The binder covered a mostly helical surface of its target, rich in tyrosines and bordered by a loop, with arginine and histidine side chains also within reach. The target was the inducible methylated-DNA--protein-cysteine methyltransferase, a DNA repair protein, from the Bacteroidota/Chlorobiota group.

Target sequence: MEEQDFYQKVYDVTRQIPLGRVTTYGSIAKFIGAPQSARVVGYALNASHGLPDVPAHRVVNRKGLLTGRHHFATPDLMEKRLKKEGVKVENNQIINFKKYLWQPEQH

Starting minibinder, 78 residues: MNYSPSDRRIIEAVESFGEDMRPVTIAYLREKGYSLEEAEELLRELREELDRAPSGKEYMRIFDEWYGKNIPWYDDLF

At the start, binder helix 1 lay along target Y7, Y43, N46 and H71, while helix 3 met target R39, V40 and Y43. The binder's C-terminal loop reached the region around target Y25, R39, R62 and T67. Each design was compared with the parent sequence, meaning the best one up to that point. All structures and outcomes here were computed predictions, untested by experiment.

## Design 1: position 77

The first change, L to Q at position 77, was predicted to do little to binding. Like leucine, glutamine in this binder loop rested against target T67 and kept a backbone hydrogen bond to it, suggesting that a hydrophobic side chain was not essential. The parent sequence kept leucine.

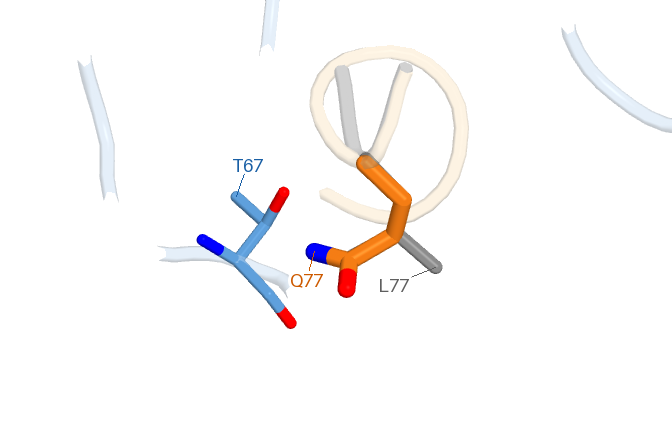
L to Q at position 77 beside target T67, with the old side chain gray, the new one orange and target residues blue. Throughout, dashed lines are the polar contacts of just the one model drawn; only those that persist from model to model count as bonds in the text.

## Design 2: position 78

Introduced into the binder, F to W at position 78 left predicted affinity about the same. The terminal phenylalanine had nestled against target Y25, A38, R39 and G42. Tryptophan traded the A38 contact for target Y43, so the site appeared to accommodate a larger aromatic ring without rewarding it. Phenylalanine stayed.

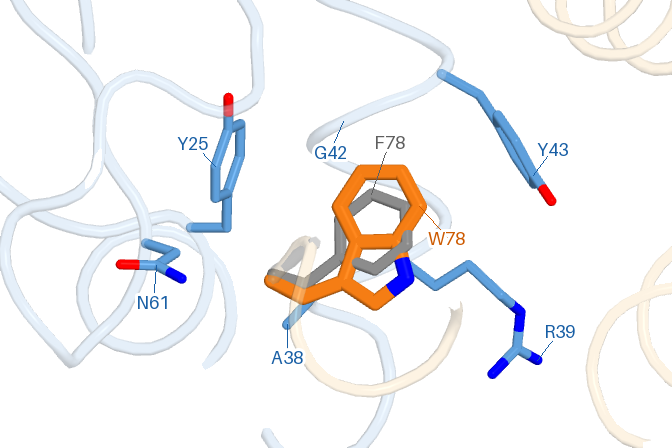
F to W at position 78 among target Y25, A38, R39, G42 and Y43.

## Design 3: position 10

The model said that I to T at position 10 greatly strengthened the interface. Isoleucine in helix 1 had only grazed target Y7, and threonine grazed target E3 and Y7. A smaller, polar residue may have suited this polar edge.

Elsewhere, binder M21 reached target H70, while binder F17 and D20 lost interactions with target H71. These contacts did not clearly explain so large a gain. The change entered the parent sequence.

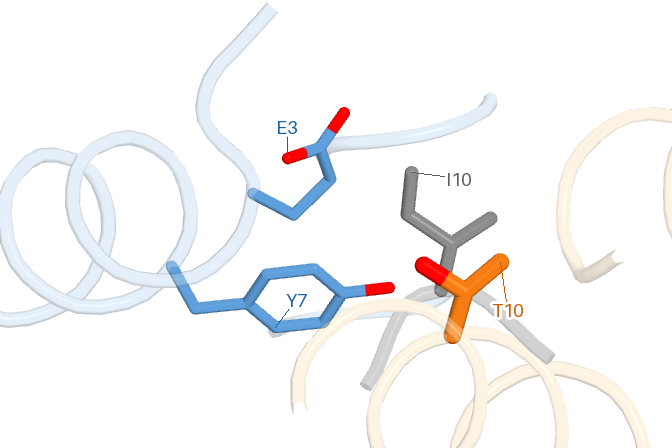
I to T at position 10 near target E3 and Y7.

## Design 4: position 47

For R to Q at position 47, the prediction was reduced binding. Neither residue, in binder helix 2, made lasting contact with the target, and binder F17, D20 and M21 actually gained contacts with target H71. The interface therefore offered no explanation, though the charge may have mattered within the binder. Arginine was retained.

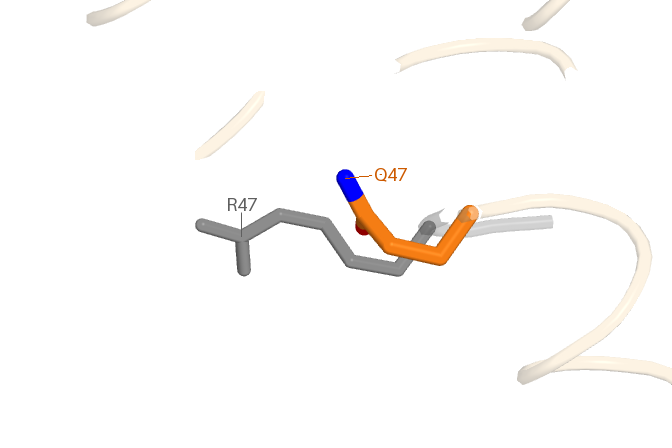
R to Q at position 47, with no target residue near enough to show.

## Design 5: position 77

Placed in the binder loop, L to P at position 77 severely compromised predicted affinity. Proline lost both the packing and the backbone hydrogen bond to target T67 and merely brushed target N61. Binder Y74 and D75 also lost contacts with target R39. Proline restricts the backbone and lacks an amide hydrogen, so it probably reshaped a loop that glutamine had preserved. The change was dropped.

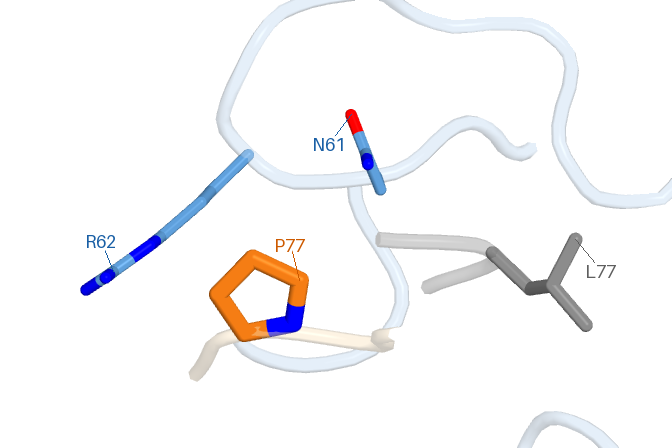
L to P at position 77 near target N61 and R62, with the old binder overlaid on the new pose.

## Design 6: position 13

According to the model, A to I at position 13 strengthened the interface. Alanine in helix 1 already touched target Y7 and Y43, and isoleucine extended the contact to target A47, probably filling spare hydrophobic space. Binder T10 also gained a hydrogen bond to target Y7, and binder Y74 settled against target Y43. Isoleucine was carried forward.

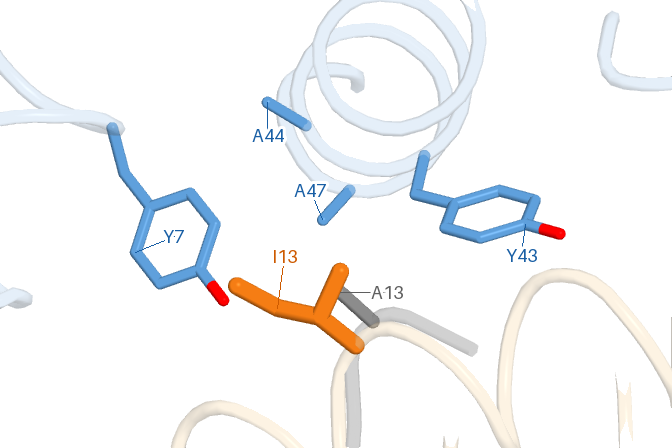
A to I at position 13 among target Y7, Y43, A44 and A47.

## Design 7: position 20

Next came D to S at position 20, predicted to enhance binding. Both residues, in helix 1, hydrogen-bonded to target N46 and H71 and lay against the histidine. The differences appeared nearby, where binder S16 gained hydrogen bonding to target N46 and binder F17 reached target G42. The smaller, neutral serine may have let the helix sit more snugly. It joined the parent sequence.

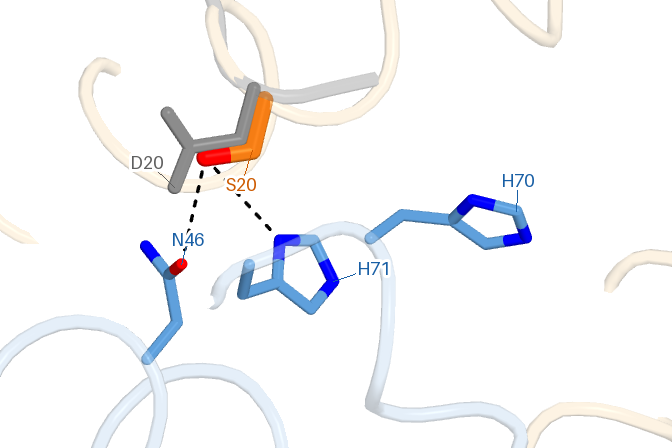
D to S at position 20 beside target N46, H70 and H71.

## Design 8: position 76

With D to T at position 76, predicted affinity was conserved. This binder loop position held target N61 through a backbone hydrogen bond in both versions, which may explain why the charge was dispensable. Aspartate remained.

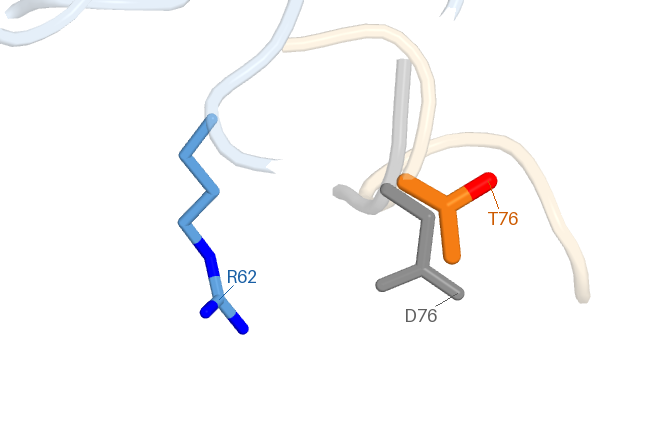
D to T at position 76 near target R62.

## Design 9: position 74

In the model, Y to F at position 74 left the interface about as strong as before. Removing the hydroxyl cost this loop residue its hydrogen bond to target Y43, but the ring still pressed against target R39 and Y43. The hydroxyl seemed expendable, although a new salt bridge from binder D76 to target R62 may have compensated. The parent sequence kept tyrosine.

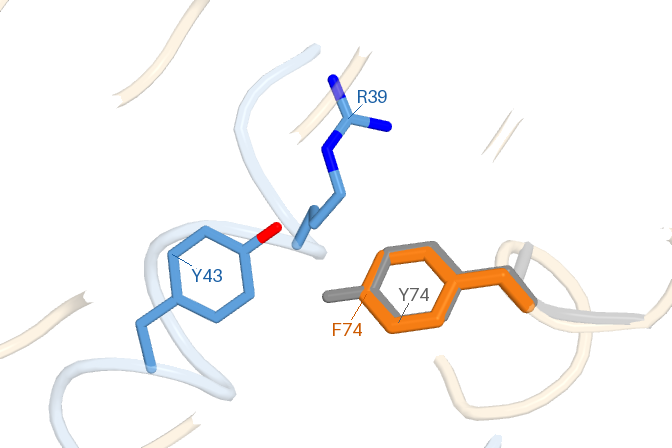
Y to F at position 74 beside target R39 and Y43.

## Design 10: position 63

The predicted effect of F to L at position 63 was reduced binding. Phenylalanine in helix 3 had leaned on target Y43, which leucine scarcely reached. Hydrophobicity alone was apparently insufficient without the ring's length and flat face. The change was set aside.

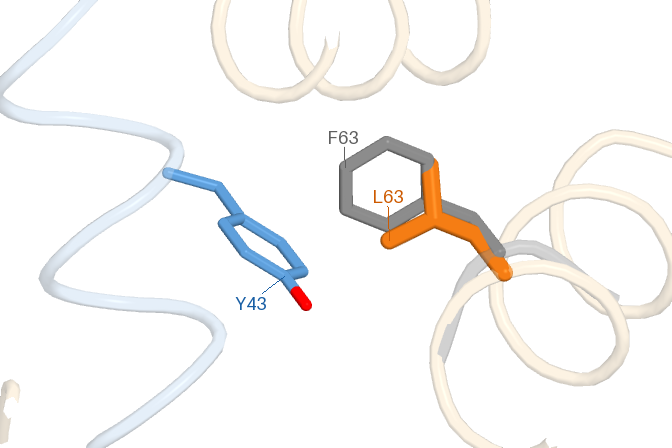
F to L at position 63 near target Y43.

## Design 11: position 64

Introduced into helix 3, D to A at position 64 lowered predicted affinity. Aspartate had formed a salt bridge with target R39 and a hydrogen bond to target Y43. Alanine still touched the arginine but could make neither polar interaction, the likely source of the penalty. Aspartate was kept.

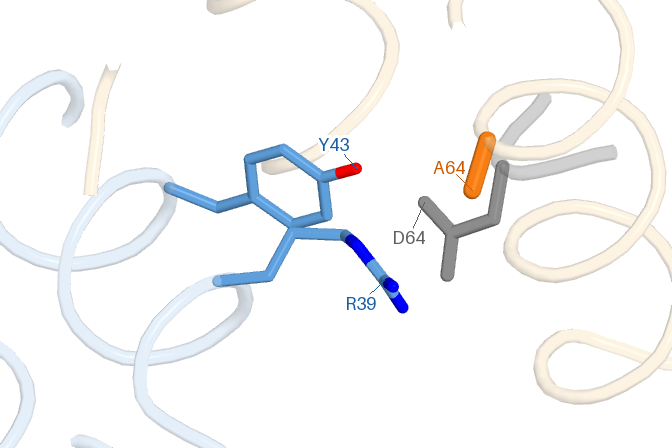
D to A at position 64 beside target R39 and Y43.

## Design 12: position 74

The model said that Y to E at position 74 greatly weakened the interface. Tyrosine had lain against target R39 and Y43, whereas glutamate found no stable partner, despite a charge opposite to the arginine's. Since phenylalanine had been tolerated, the missing ring was probably the main loss. Tyrosine stayed.

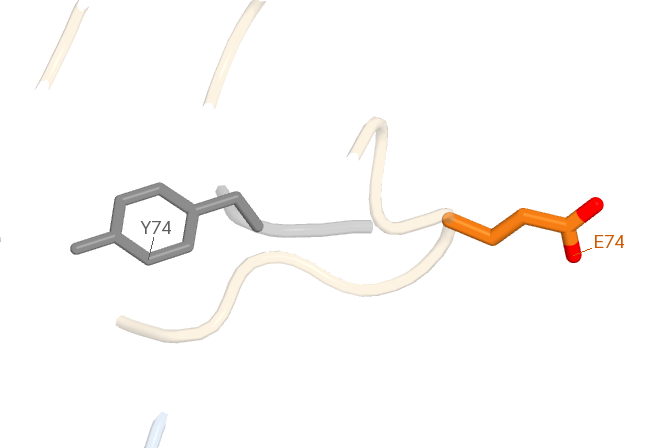
Y to E at position 74, with the old binder overlaid on the new pose and no target residue near enough to show.

## Design 13: position 10

For T to Y at position 10, the prediction was sharply reduced binding. Tyrosine rested against target E3 but gave up threonine's hydrogen bond to target Y7, and binder S16 lost its backbone hydrogen bond to target N46. Given that isoleucine had also fared much worse than threonine, this helix 1 site seemed to prefer a small polar residue. Threonine was retained.

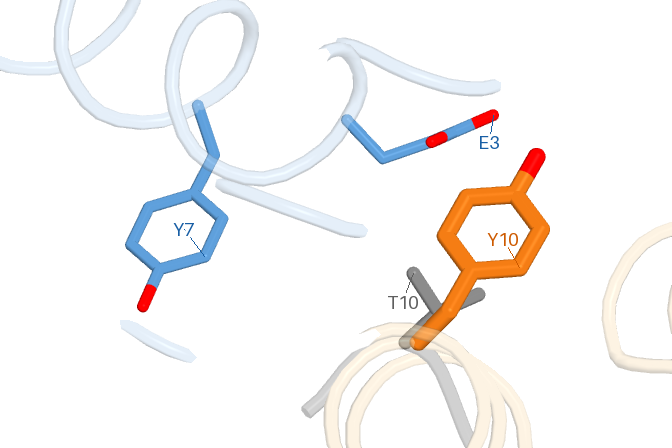
T to Y at position 10 near target E3 and Y7.

## Design 14: position 14

Placed in helix 1, V to L at position 14 gave essentially unchanged predicted affinity. Leucine made fuller contact with target Y43 than valine had, but binder M60 lost its contact with that ring, and binder F17 lost target G42. Gain and losses may have cancelled. Valine remained.

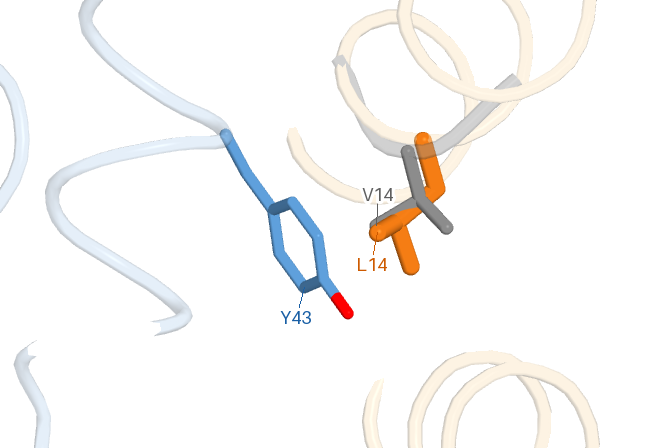
V to L at position 14 beside target Y43.

## Design 15: position 63

As modelled, F to K at position 63 made the interface much weaker. Lysine lost the packing against target Y43 and held no other target residue. Predicted binding thus fell from phenylalanine to leucine to lysine as that contact faded, suggesting that a flexible, charged chain was a poor partner for the target's ring. The parent sequence was unchanged.

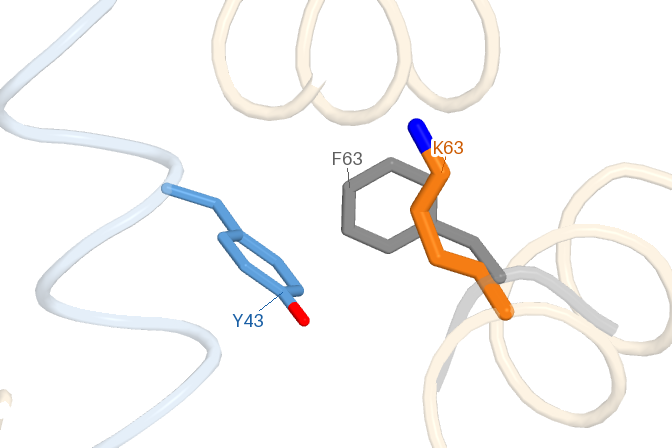
F to K at position 63 near target Y43.

## Design 16: position 78

Changing F to L at position 78 was predicted to reduce binding greatly. Leucine kept target Y25, A38 and R39 and added a backbone hydrogen bond with target R62, but lost target G42. Phenylalanine and tryptophan had both reached that glycine, so a broad ring may have been needed to cover the helix surface it left exposed. Phenylalanine was kept.

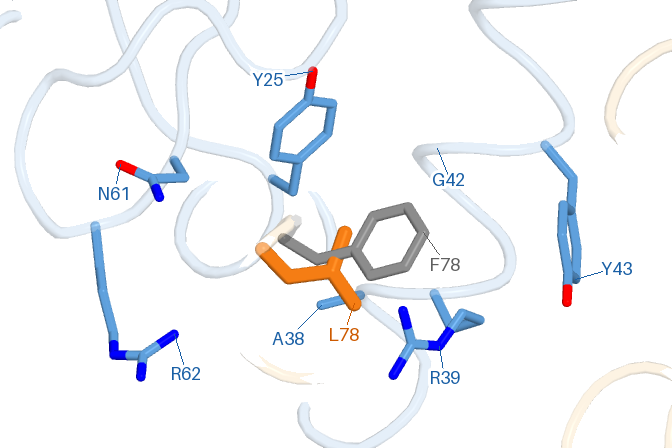
F to L at position 78 among target Y25, A38, R39, G42 and R62.

## Design 17: position 77

Introduced into the loop, L to F at position 77 gave a much lower predicted affinity. Packing and backbone hydrogen bonding to target T67 both survived, so the local contacts did not explain the drop. Binder Y74 did lose its packing against target Y43, hinting that a bulky ring disturbed a loop that accepted leucine or glutamine. Leucine stayed.

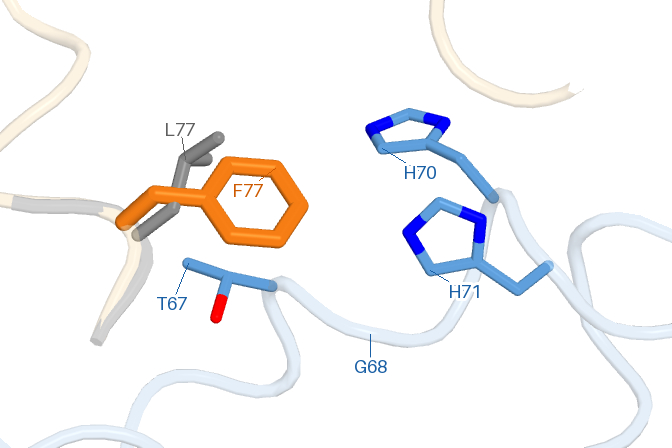
L to F at position 77 near target T67, G68, H70 and H71.

## Design 18: position 17

The model indicated that F to I at position 17 greatly weakened the interface, and it could not place this binder reliably. Phenylalanine in helix 1 had spanned target G42, Y43, N46 and H71. The shorter, branched isoleucine plausibly could not cover that stretch, but its contacts remained uncertain. The change was not adopted.

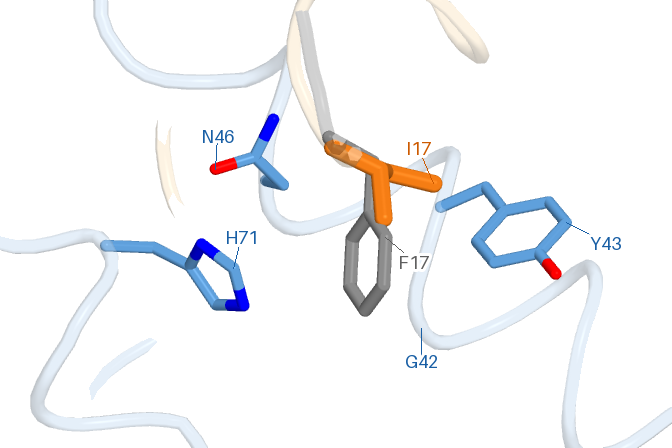
F to I at position 17, overlaid on the parent's pose beside target G42, Y43, N46 and H71.

## The best design and what the target favored

The best design overall was design 7, which combined I to T at position 10, A to I at position 13 and D to S at position 20. It was predicted to bind far better than the start, with a confidently modelled interface.

Final sequence: MNYSPSDRRTIEIVESFGESMRPVTIAYLREKGYSLEEAEELLRELREELDRAPSGKEYMRIFDEWYGKNIPWYDDLF

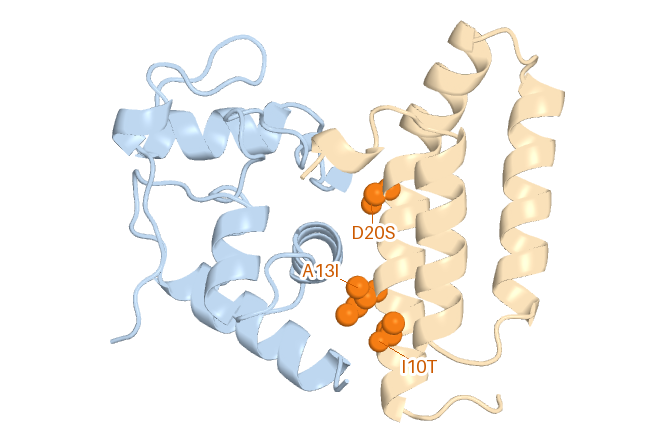
The whole final complex, with the target pale blue, the binder pale orange and side chains that differ from the start as orange spheres.

The predictions favored surrounding target Y43 and G42 with well-fitted hydrophobic side chains: aromatic rings at binder positions 17, 63, 74 and 78, and isoleucine at 13. They also favored aspartate at binder position 64, linking target R39 and Y43, and small hydroxyl-bearing residues at binder positions 10 and 20, the first facing target Y7 and the second target N46 and H71.

There was some latitude, since the binder tolerated leucine at 14, phenylalanine at 74, threonine at 76, glutamine at 77 and tryptophan at 78. The predictions argued against replacing the key rings with aliphatic or charged side chains, adding bulk at 10, putting proline or phenylalanine at 77, and removing the charge at 64 or, for less clear reasons, at 47.